Interviewer: The target is an HPF/RaiA family ribosome-associated protein from Nocardioides: MEIQINADKHVAVDDQLRDRVREELDSVLAHVEHTVTRVEVHFRDDSPVRAVGPHIRCLLEARPSGREPVTVEAIAATATEALVGARHKLEARLQHVFDRVGATRLRATIRGR

The starting antibody Fv, numbered sequentially along each chain, is: VH: QVQLQESGAEVMKPGASVKISCKATGYIFDNQRFEWMKQRPGGGLEYIGEIIAYNGRTYYNEKFKGKATFTADTSSNTAYMQLSSLTSEDSAVYYCARDQGFPYYWGQGTTLTVSS VL: DIELTQSPATLSVTPGDSVSLSCRASQSISNNLHWYQQKSHEPPRLLIKYAKQSVSGIPSRFSGSGSGTDFTLSINSVETEDFGMYFCGQSYDRLYTFGGGTKLEIK

In silico complex, binder last:
Amino acid sequence: MEIQINADKHVAVDDQLRDRVREELDSVLAHVEHTVTRVEVHFRDDSPVRAVGPHIRCLLEARPSGREPVTVEAIAATATEALVGARHKLEARLQHVFDRVGATRLRATIRGR
Amino acid sequence: QVQLQESGAEVMKPGASVKISCKATGYIFDNQRFEWMKQRPGGGLEYIGEIIAYNGRTYYNEKFKGKATFTADTSSNTAYMQLSSLTSEDSAVYYCARDQGFPYYWGQGTTLTVSS
Amino acid sequence: DIELTQSPATLSVTPGDSVSLSCRASQSISNNLHWYQQKSHEPPRLLIKYAKQSVSGIPSRFSGSGSGTDFTLSINSVETEDFGMYFCGQSYDRLYTFGGGTKLEIK
Repeated sequence: MEIQINADKHVAVDDQLRDRVREELDSVLAHVEHTVTRVEVHFRDDSPVRAVGPHIRCLLEARPSGREPVTVEAIAATATEALVGARHKLEARLQHVFDRVGATRLRATIRGR
Repeated sequence: QVQLQESGAEVMKPGASVKISCKATGYIFDNQRFEWMKQRPGGGLEYIGEIIAYNGRTYYNEKFKGKATFTADTSSNTAYMQLSSLTSEDSAVYYCARDQGFPYYWGQGTTLTVSS
Repeated sequence: DIELTQSPATLSVTPGDSVSLSCRASQSISNNLHWYQQKSHEPPRLLIKYAKQSVSGIPSRFSGSGSGTDFTLSINSVETEDFGMYFCGQSYDRLYTFGGGTKLEIK
């Protein structure tokens, strides 16, 4: 799995953040490694000018083989929290995309929601 | 395949308001930002701002505060930009784009002509 | 605001020539520089992202280099379809800004 991390001027991408990104994405991508070989991660500070506390955006884009890109995002007070929120959304979206037979899932017994 | 379809060209009188639409199709929604750019004839591109469709949060280039207003309708996958108090300086092509950390997929553009 | 200065403003070449277009940022923007092509009456088309990363569907004759403040788009062996405007844009700051463009025209 290839992971590309990009950030704006307000989000430092140090080794600790890189390790956390790989840890979070490895946990969700283990089930789809045969069709998703690359994920792009984008961090941006979306804080309003006069906000209380930071609003960090994490956007994840996965490119399933032969399919349109899957893009999700989350905003949180820290890069790590935003990453975790985006990872949850990515996992749910990819399960929808790759369901061979997803009829037995607890939340989506039919492909509705 | 993400596609962005903007509303058609507009010819407007000074002082009027116009609303430009950008309908997204393909694999998107809930987590998408719509970005807006202006390009005057012979000029470069200017970023106007953005809206996050799922929560309605906006960011405006200071230069366009009071001129542009963004809204979105997640049920129709459509973002809108309203331009108010039109002048000849507002004559331009307006693009919407999908954000992937930067403007990535672009609409075909909406030409606005403001003339008396 | 982060200013992007493109040079030259106009570049006249013959098909088959190799060319380089320059974009200079008013401050370091790391690798947050993207290159777009725009032909008459068309929207911008992304060519290179994050200074030197390839974009699917873009011919390999387009390549990018640089980081920090100085960036270059290279076109190896210009083809007739390559004539038009070229813009750089930065995403380092939330207020995206674009260069003034370089016009690539036939000599």

Where does it sit?

Designer: Across the target's strands and neighbouring loops. The heavy chain faces target Arg44, Arg57 and Glu73, and the light chain faces target Asn6, Lys9 and His42. All structures and binding effects here are computed, not measured.

Interviewer: What does heavy G26I + heavy F29L + heavy R33N + light R94H do?

Designer: Heavy Gly26 and Phe29 have no steady contacts. Heavy Arg33 forms salt bridges with target Asp46 and Glu73, and light Arg94 hydrogen-bonds to the backbone of target Asp46 and Ser47. Predicted binding is reduced, with no reliable pose. Losing both arginines near an acidic loop may contribute.

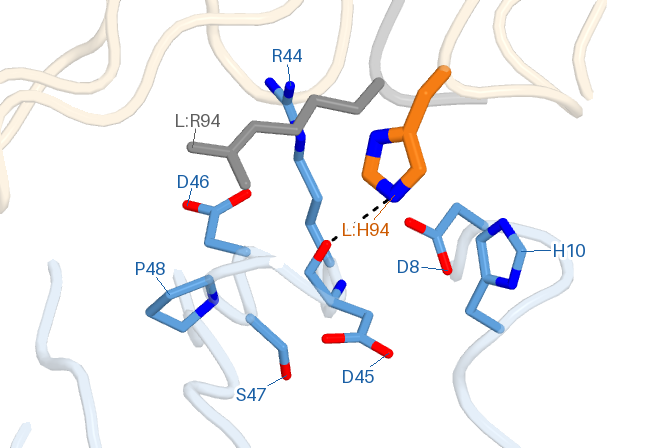
Light R94H near target Asp46 and Ser47, with the old side chain gray, the new orange and target residues blue. The close-ups each come from a single predicted structure, whose polar contacts are dashed; only those that persist from model to model count as bonds in the text.

Interviewer: And heavy N31Y alone?

Designer: Heavy Asn31, in CDR-H1, only grazes target Glu73. The design is predicted to bind worse. Its placement is uncertain, so contacts offer no explanation.

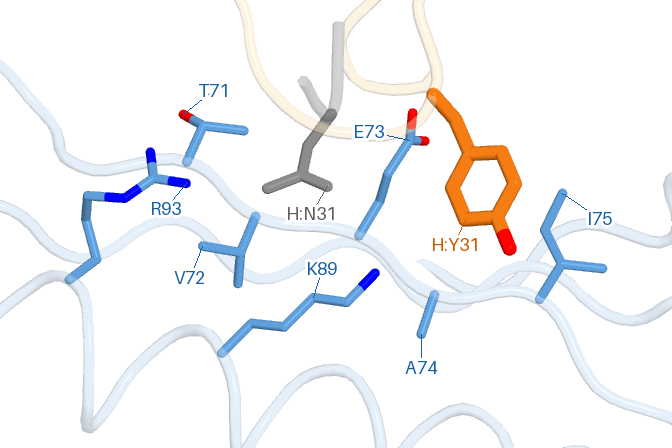
Heavy N31Y near target Glu73 and Ile75.

Interviewer: What about light Y50D?

Designer: This CDR-L2 tyrosine rests against target Asn6 and His42, hydrogen-bonding to the histidine. The modelled interface deteriorates and the pose becomes doubtful. A short, charged aspartate probably cannot replace the ring's broad contact.

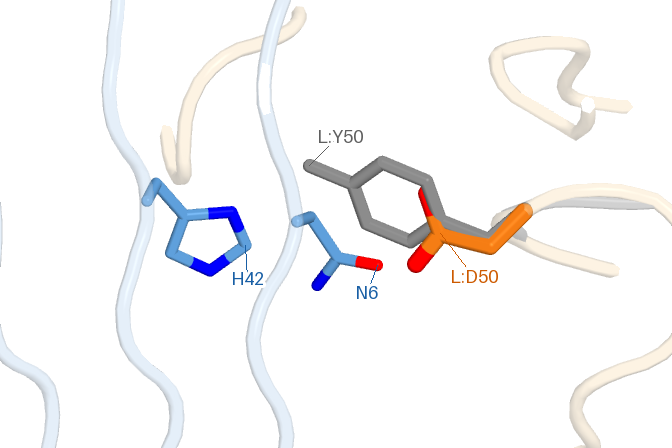
Light Y50D laid onto the reference pose, by target Asn6 and His42.

Interviewer: How about heavy G26R + heavy D99N + heavy Q100N + light D93L?

Designer: Heavy Gly26 has no steady partner, and heavy Gln100 skims the strands. Heavy Asp99 pairs with target Arg44 and Arg57, and light Asp93 with target Lys9. The combination is predicted to weaken binding. No dependable pose emerges, perhaps because both salt-bridging charges go.

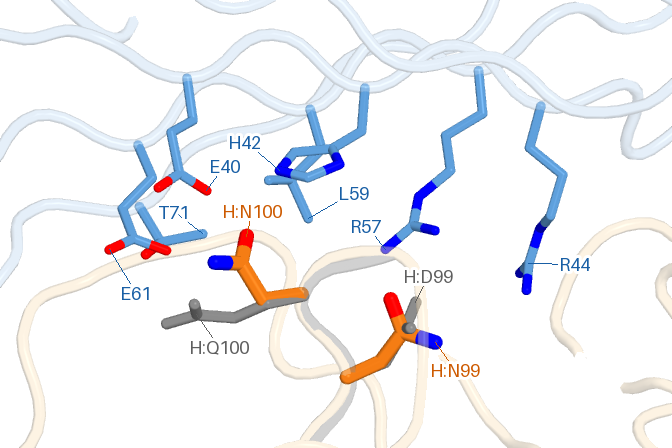
Heavy Q100N + heavy D99N laid onto the reference pose, near target Arg44, Arg57 and Leu59.

Interviewer: And heavy N31Y + heavy R33I?

Designer: Heavy Asn31 brushes target Glu73, while heavy Arg33 pairs with it and target Asp46. Predicted binding is reduced, and the pose is uncertain. N31Y alone does the same, so the isoleucine need not be responsible.

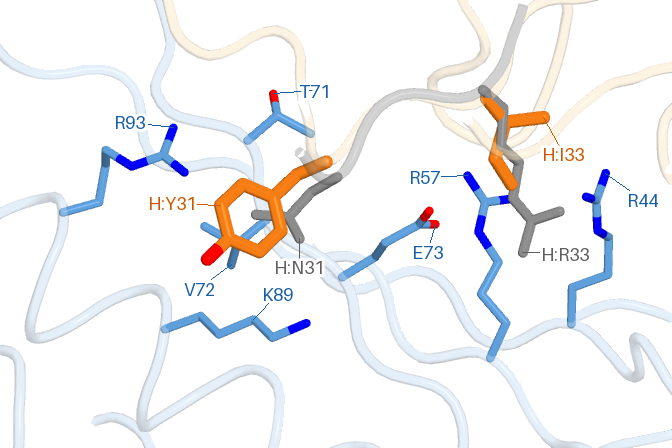
Heavy R33I + heavy N31Y laid onto the reference pose, near target Arg57 and Glu73.

Interviewer: What happens with heavy G101M?

Designer: This CDR-H3 glycine makes only glancing contact with target Arg57 and Leu59. The modelled interface improves, and this design becomes the reference. Methionine lies against target His42, Phe43, Arg44, Arg57, Cys58 and Leu59. Its flexible, nonpolar side chain likely fills space that glycine leaves empty.

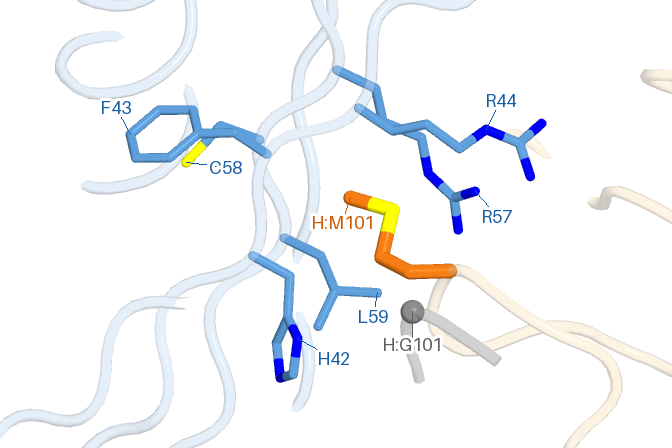
Heavy G101M among target His42, Arg44, Arg57 and Leu59.

Interviewer: And light Y92K?

Designer: Light Tyr92, in CDR-L3, leans on target Asp8 and Lys9, with a backbone hydrogen bond to the latter. The design is predicted to bind much worse, with no trustworthy pose. Lysine removes the ring and may repel target Lys9.

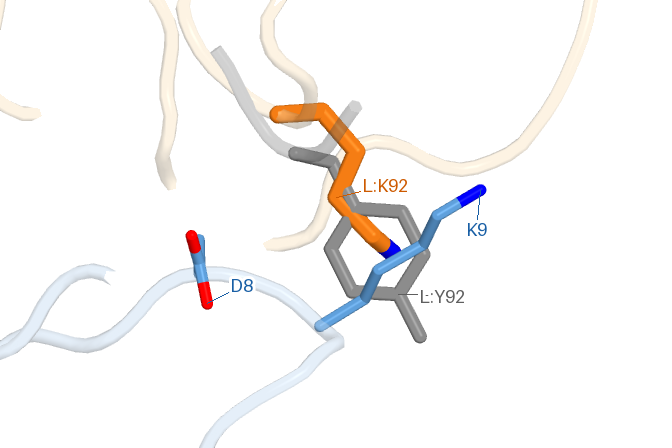
Light Y92K beside target Asp8 and Lys9.

Interviewer: What about heavy D30E + light N32Y?

Designer: Heavy Asp30 forms a salt bridge with target Lys89, and light Asn32 hydrogen-bonds to the backbone of target Ala7. Predicted binding is sharply reduced, and the placement is unreliable. Both replacements are larger and might crowd these contacts, but their effects cannot be separated.

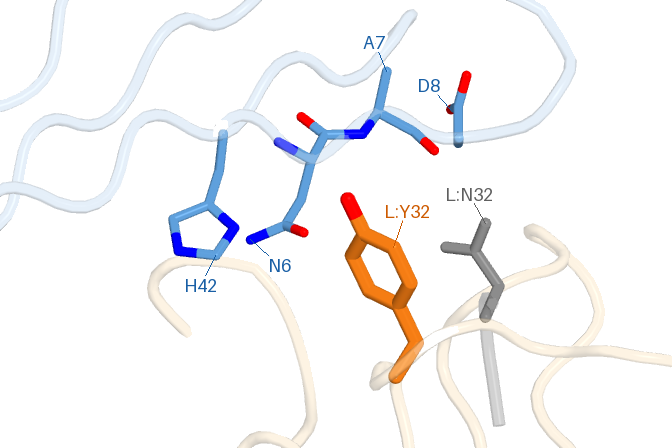
Light N32Y near target Asn6 and Ala7.

Interviewer: How does light Q53W fare?

Designer: The CDR-L2 glutamine hydrogen-bonds to target Asn6. Predicted binding is essentially unchanged, so the reference stays. Tryptophan rests on target Gln4 instead, apparently an even trade.

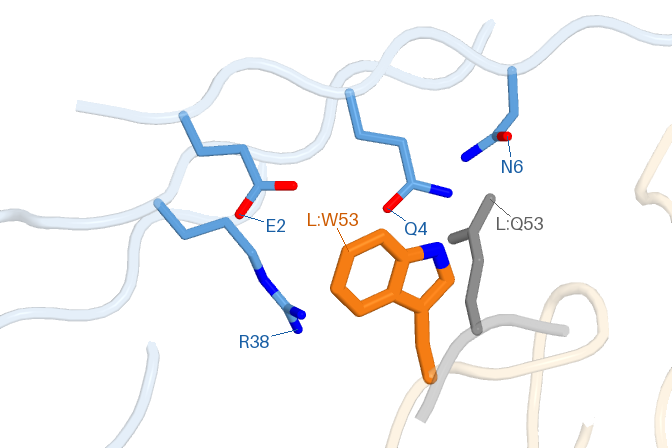
Light Q53W near target Gln4 and Asn6.

Interviewer: And heavy N31G + heavy M101F + light Y92D + light R94K?

Designer: Heavy Asn31 touches target Glu73, and heavy Met101 covers the patch around target Leu59. Light Tyr92 meets target Asp8 and Lys9, and light Arg94 bonds to the target backbone at Asp46 and Ser47. The modelled interface deteriorates greatly, leaving no credible pose. Replacing both the methionine and the tyrosine is a plausible cause.

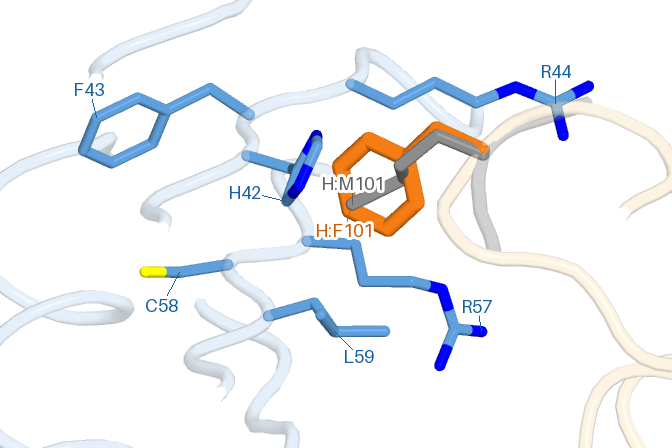
Heavy M101F near target His42, Arg57 and Leu59.

Interviewer: What about heavy R57N + light S54L?

Designer: Heavy Arg57, in CDR-H2, touches target Pro48 and His55, while light Ser54 has no steady contact. Predicted binding is about the same, and neither mutation is kept. Neither new residue engages the target, suggesting that this arginine contributes little.

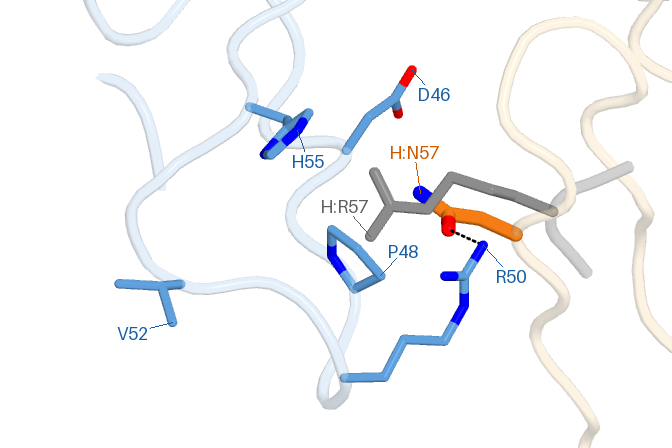
Heavy R57N near target Pro48 and His55.

Interviewer: And heavy Q100L?

Designer: Heavy Gln100 sits against target Leu59. The modelled interface holds level, and the reference stands. Leucine makes the same contact, so extra hydrophobicity seems to add little here.

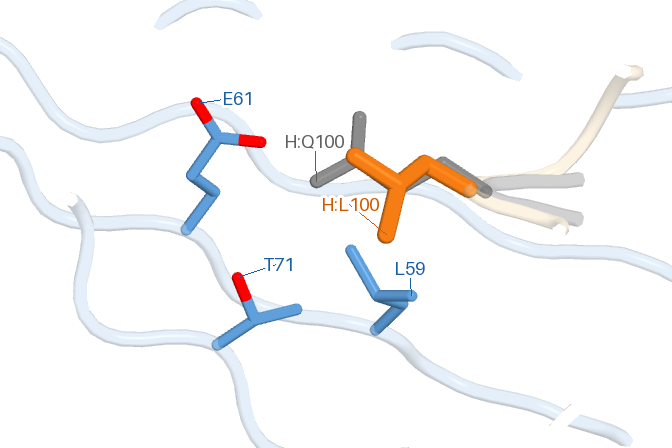
Heavy Q100L near target Leu59 and Glu61.

Interviewer: What does heavy F29S + light Q53T do?

Designer: Heavy Phe29 now rests on target Thr71, and light Gln53 bonds to target Asn6. The pair is predicted to strengthen binding and joins G101M in the reference. Serine barely reaches the target, threonine hydrogen-bonds to target Gln4, and heavy Asp30 gains a bond to the backbone of target Glu73. CDR-H1 may settle better without the ring, though either mutation could be responsible.

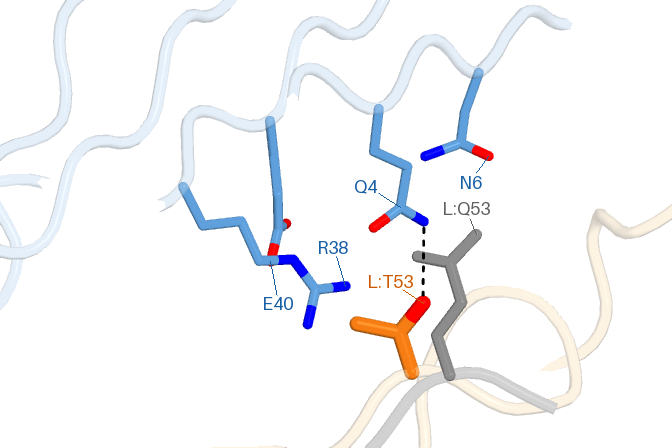
Light Q53T near target Gln4 and Asn6.

Interviewer: How about heavy N31Y + heavy R33I + heavy Y54E + heavy Q100E?

Designer: On the heavy chain, Asn31 bonds to target Glu73, Arg33 pairs with target Asp46 and Glu73, Tyr54 grazes target Ile75, and Gln100 touches target Leu59. The design is predicted to bind worse. Heavy Tyr31 lies on target Glu73 and Ile75, Ile33 touches target Arg57, and Glu54 finds no partner. Heavy Glu100 approaches target Glu61, so repulsion may contribute.

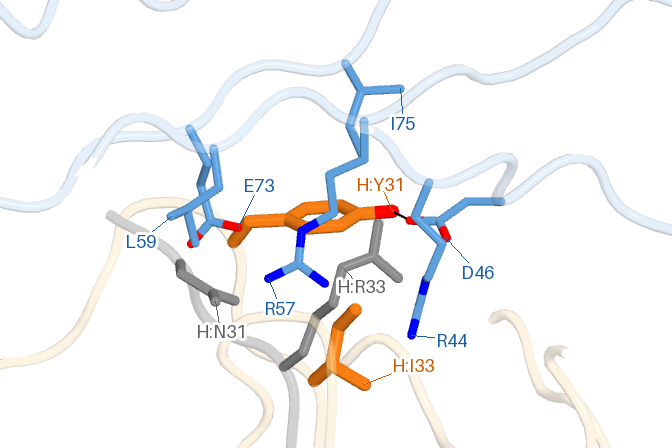
Heavy R33I + heavy N31Y near target Arg57, Glu73 and Ile75.

Interviewer: And heavy D30A?

Designer: The aspartate pairs with target Lys89 and bonds to the backbone of target Glu73. Predicted binding is reduced. Alanine keeps neither contact, which likely explains the loss.

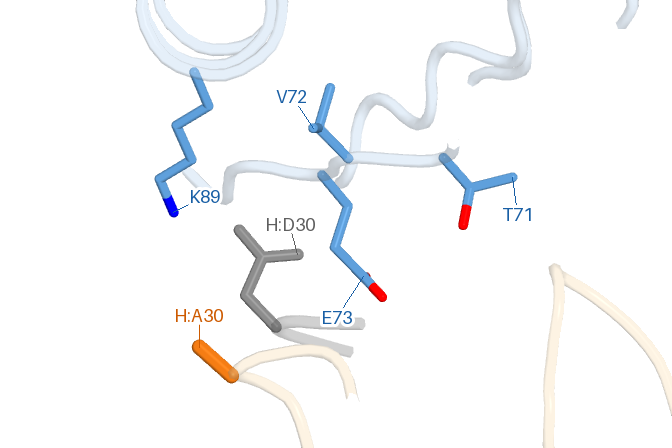
Heavy D30A near target Glu73 and Lys89.

Interviewer: What about heavy R33I + heavy R57N?

Designer: Heavy Arg33 pairs with target Asp46 and Glu73 but also lies near target Arg57. Heavy Arg57 bonds to the backbone of target Pro54. Predicted binding is practically unchanged, so the reference remains. Both replacements make little contact, while heavy Ser29 gains a bond to target Glu73 and heavy Ile52 meets target Asp46. These gains and relieved repulsion may offset the lost salt bridges.

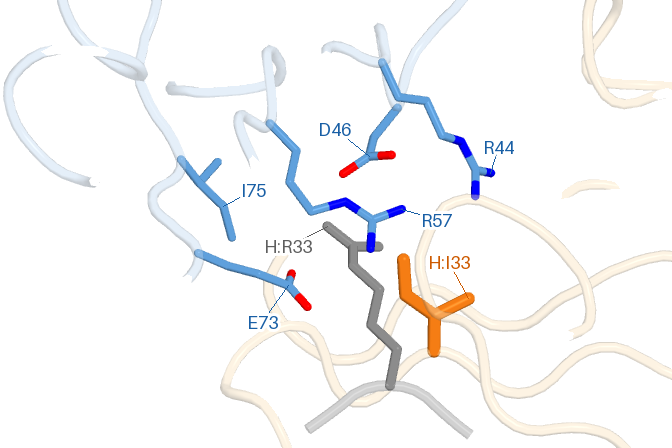
Heavy R33I near target Asp46, Arg57 and Glu73.

Interviewer: And light Y96R?

Designer: This CDR-L3 tyrosine only brushes target Arg44 in the reference. The mutation is predicted to weaken binding. It brings another positive charge beside that arginine, probably causing repulsion.

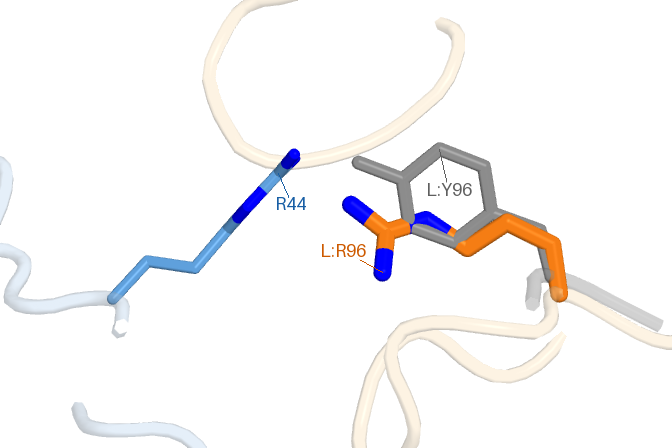
Light Y96R beside target Arg44.

Interviewer: What happens with heavy N31Y + heavy R57N + light S30N + light L95P?

Designer: Heavy Asn31 bonds to target Glu73, and heavy Arg57 to the backbone of target Pro54. Neither light residue has a steady contact. The modelled interface improves, making this the reference. Heavy Tyr31 spreads over target Glu73, Ala74 and Ile75, and its backbone bonds to target Arg57. The other replacements make no steady contact. The ring may help, but N31Y also appears in designs predicted to bind worse, so any benefit seems to depend on the accompanying residues.

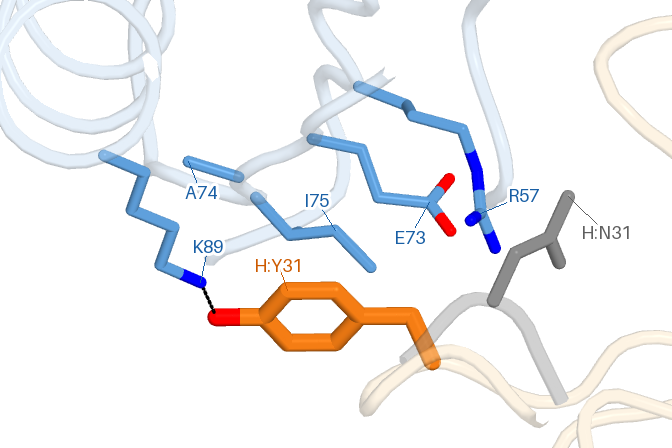
Heavy N31Y near target Arg57, Glu73 and Ile75, with the old binder laid onto the new pose.

Interviewer: Which design is best overall?

Designer: That one, carrying heavy F29S + heavy N31Y + heavy R57N + heavy G101M + light S30N + light Q53T + light L95P. It is predicted to bind far better than the start, with a confident interface: VH: QVQLQESGAEVMKPGASVKISCKATGYISDYQRFEWMKQRPGGGLEYIGEIIAYNGNTYYNEKFKGKATFTADTSSNTAYMQLSSLTSEDSAVYYCARDQMFPYYWGQGTTLTVSS VL: DIELTQSPATLSVTPGDSVSLSCRASQSINNNLHWYQQKSHEPPRLLIKYAKTSVSGIPSRFSGSGSGTDFTLSINSVETEDFGMYFCGQSYDRPYTFGGGTKLEIK

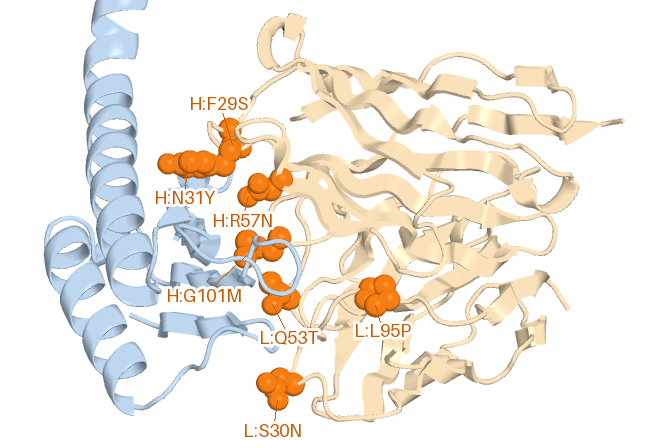
The final complex, with target pale blue, binder pale orange and changed side chains as orange spheres.

Interviewer: What does this target want from a binder?

Designer: The predictions favor nonpolar bulk on the strands, surrounded by polar contacts. Methionine at heavy 101 has the clearest support, along with tyrosine at light 50 against target Asn6 and His42, and at light 92 against target Asp8 and Lys9. Serine at heavy 29 and tyrosine at heavy 31 suit target Glu73, though their support comes only from combinations.

In the final model, heavy Glu50 pairs with target Arg44, light Asp93 with target Lys9, and light Lys49 with target Glu40 and Glu61, while light Asn32 bonds to the target backbone. Aspartate is favored over alanine at heavy 30, although its contacts do not persist in that model. Heavy 57 and light 53 appear tolerant.

The predictions argue against trading light Tyr50 or Tyr92 for charged residues, against arginine at light 96 beside target Arg44 and, less certainly, against an acid at heavy 100 beside target Glu61.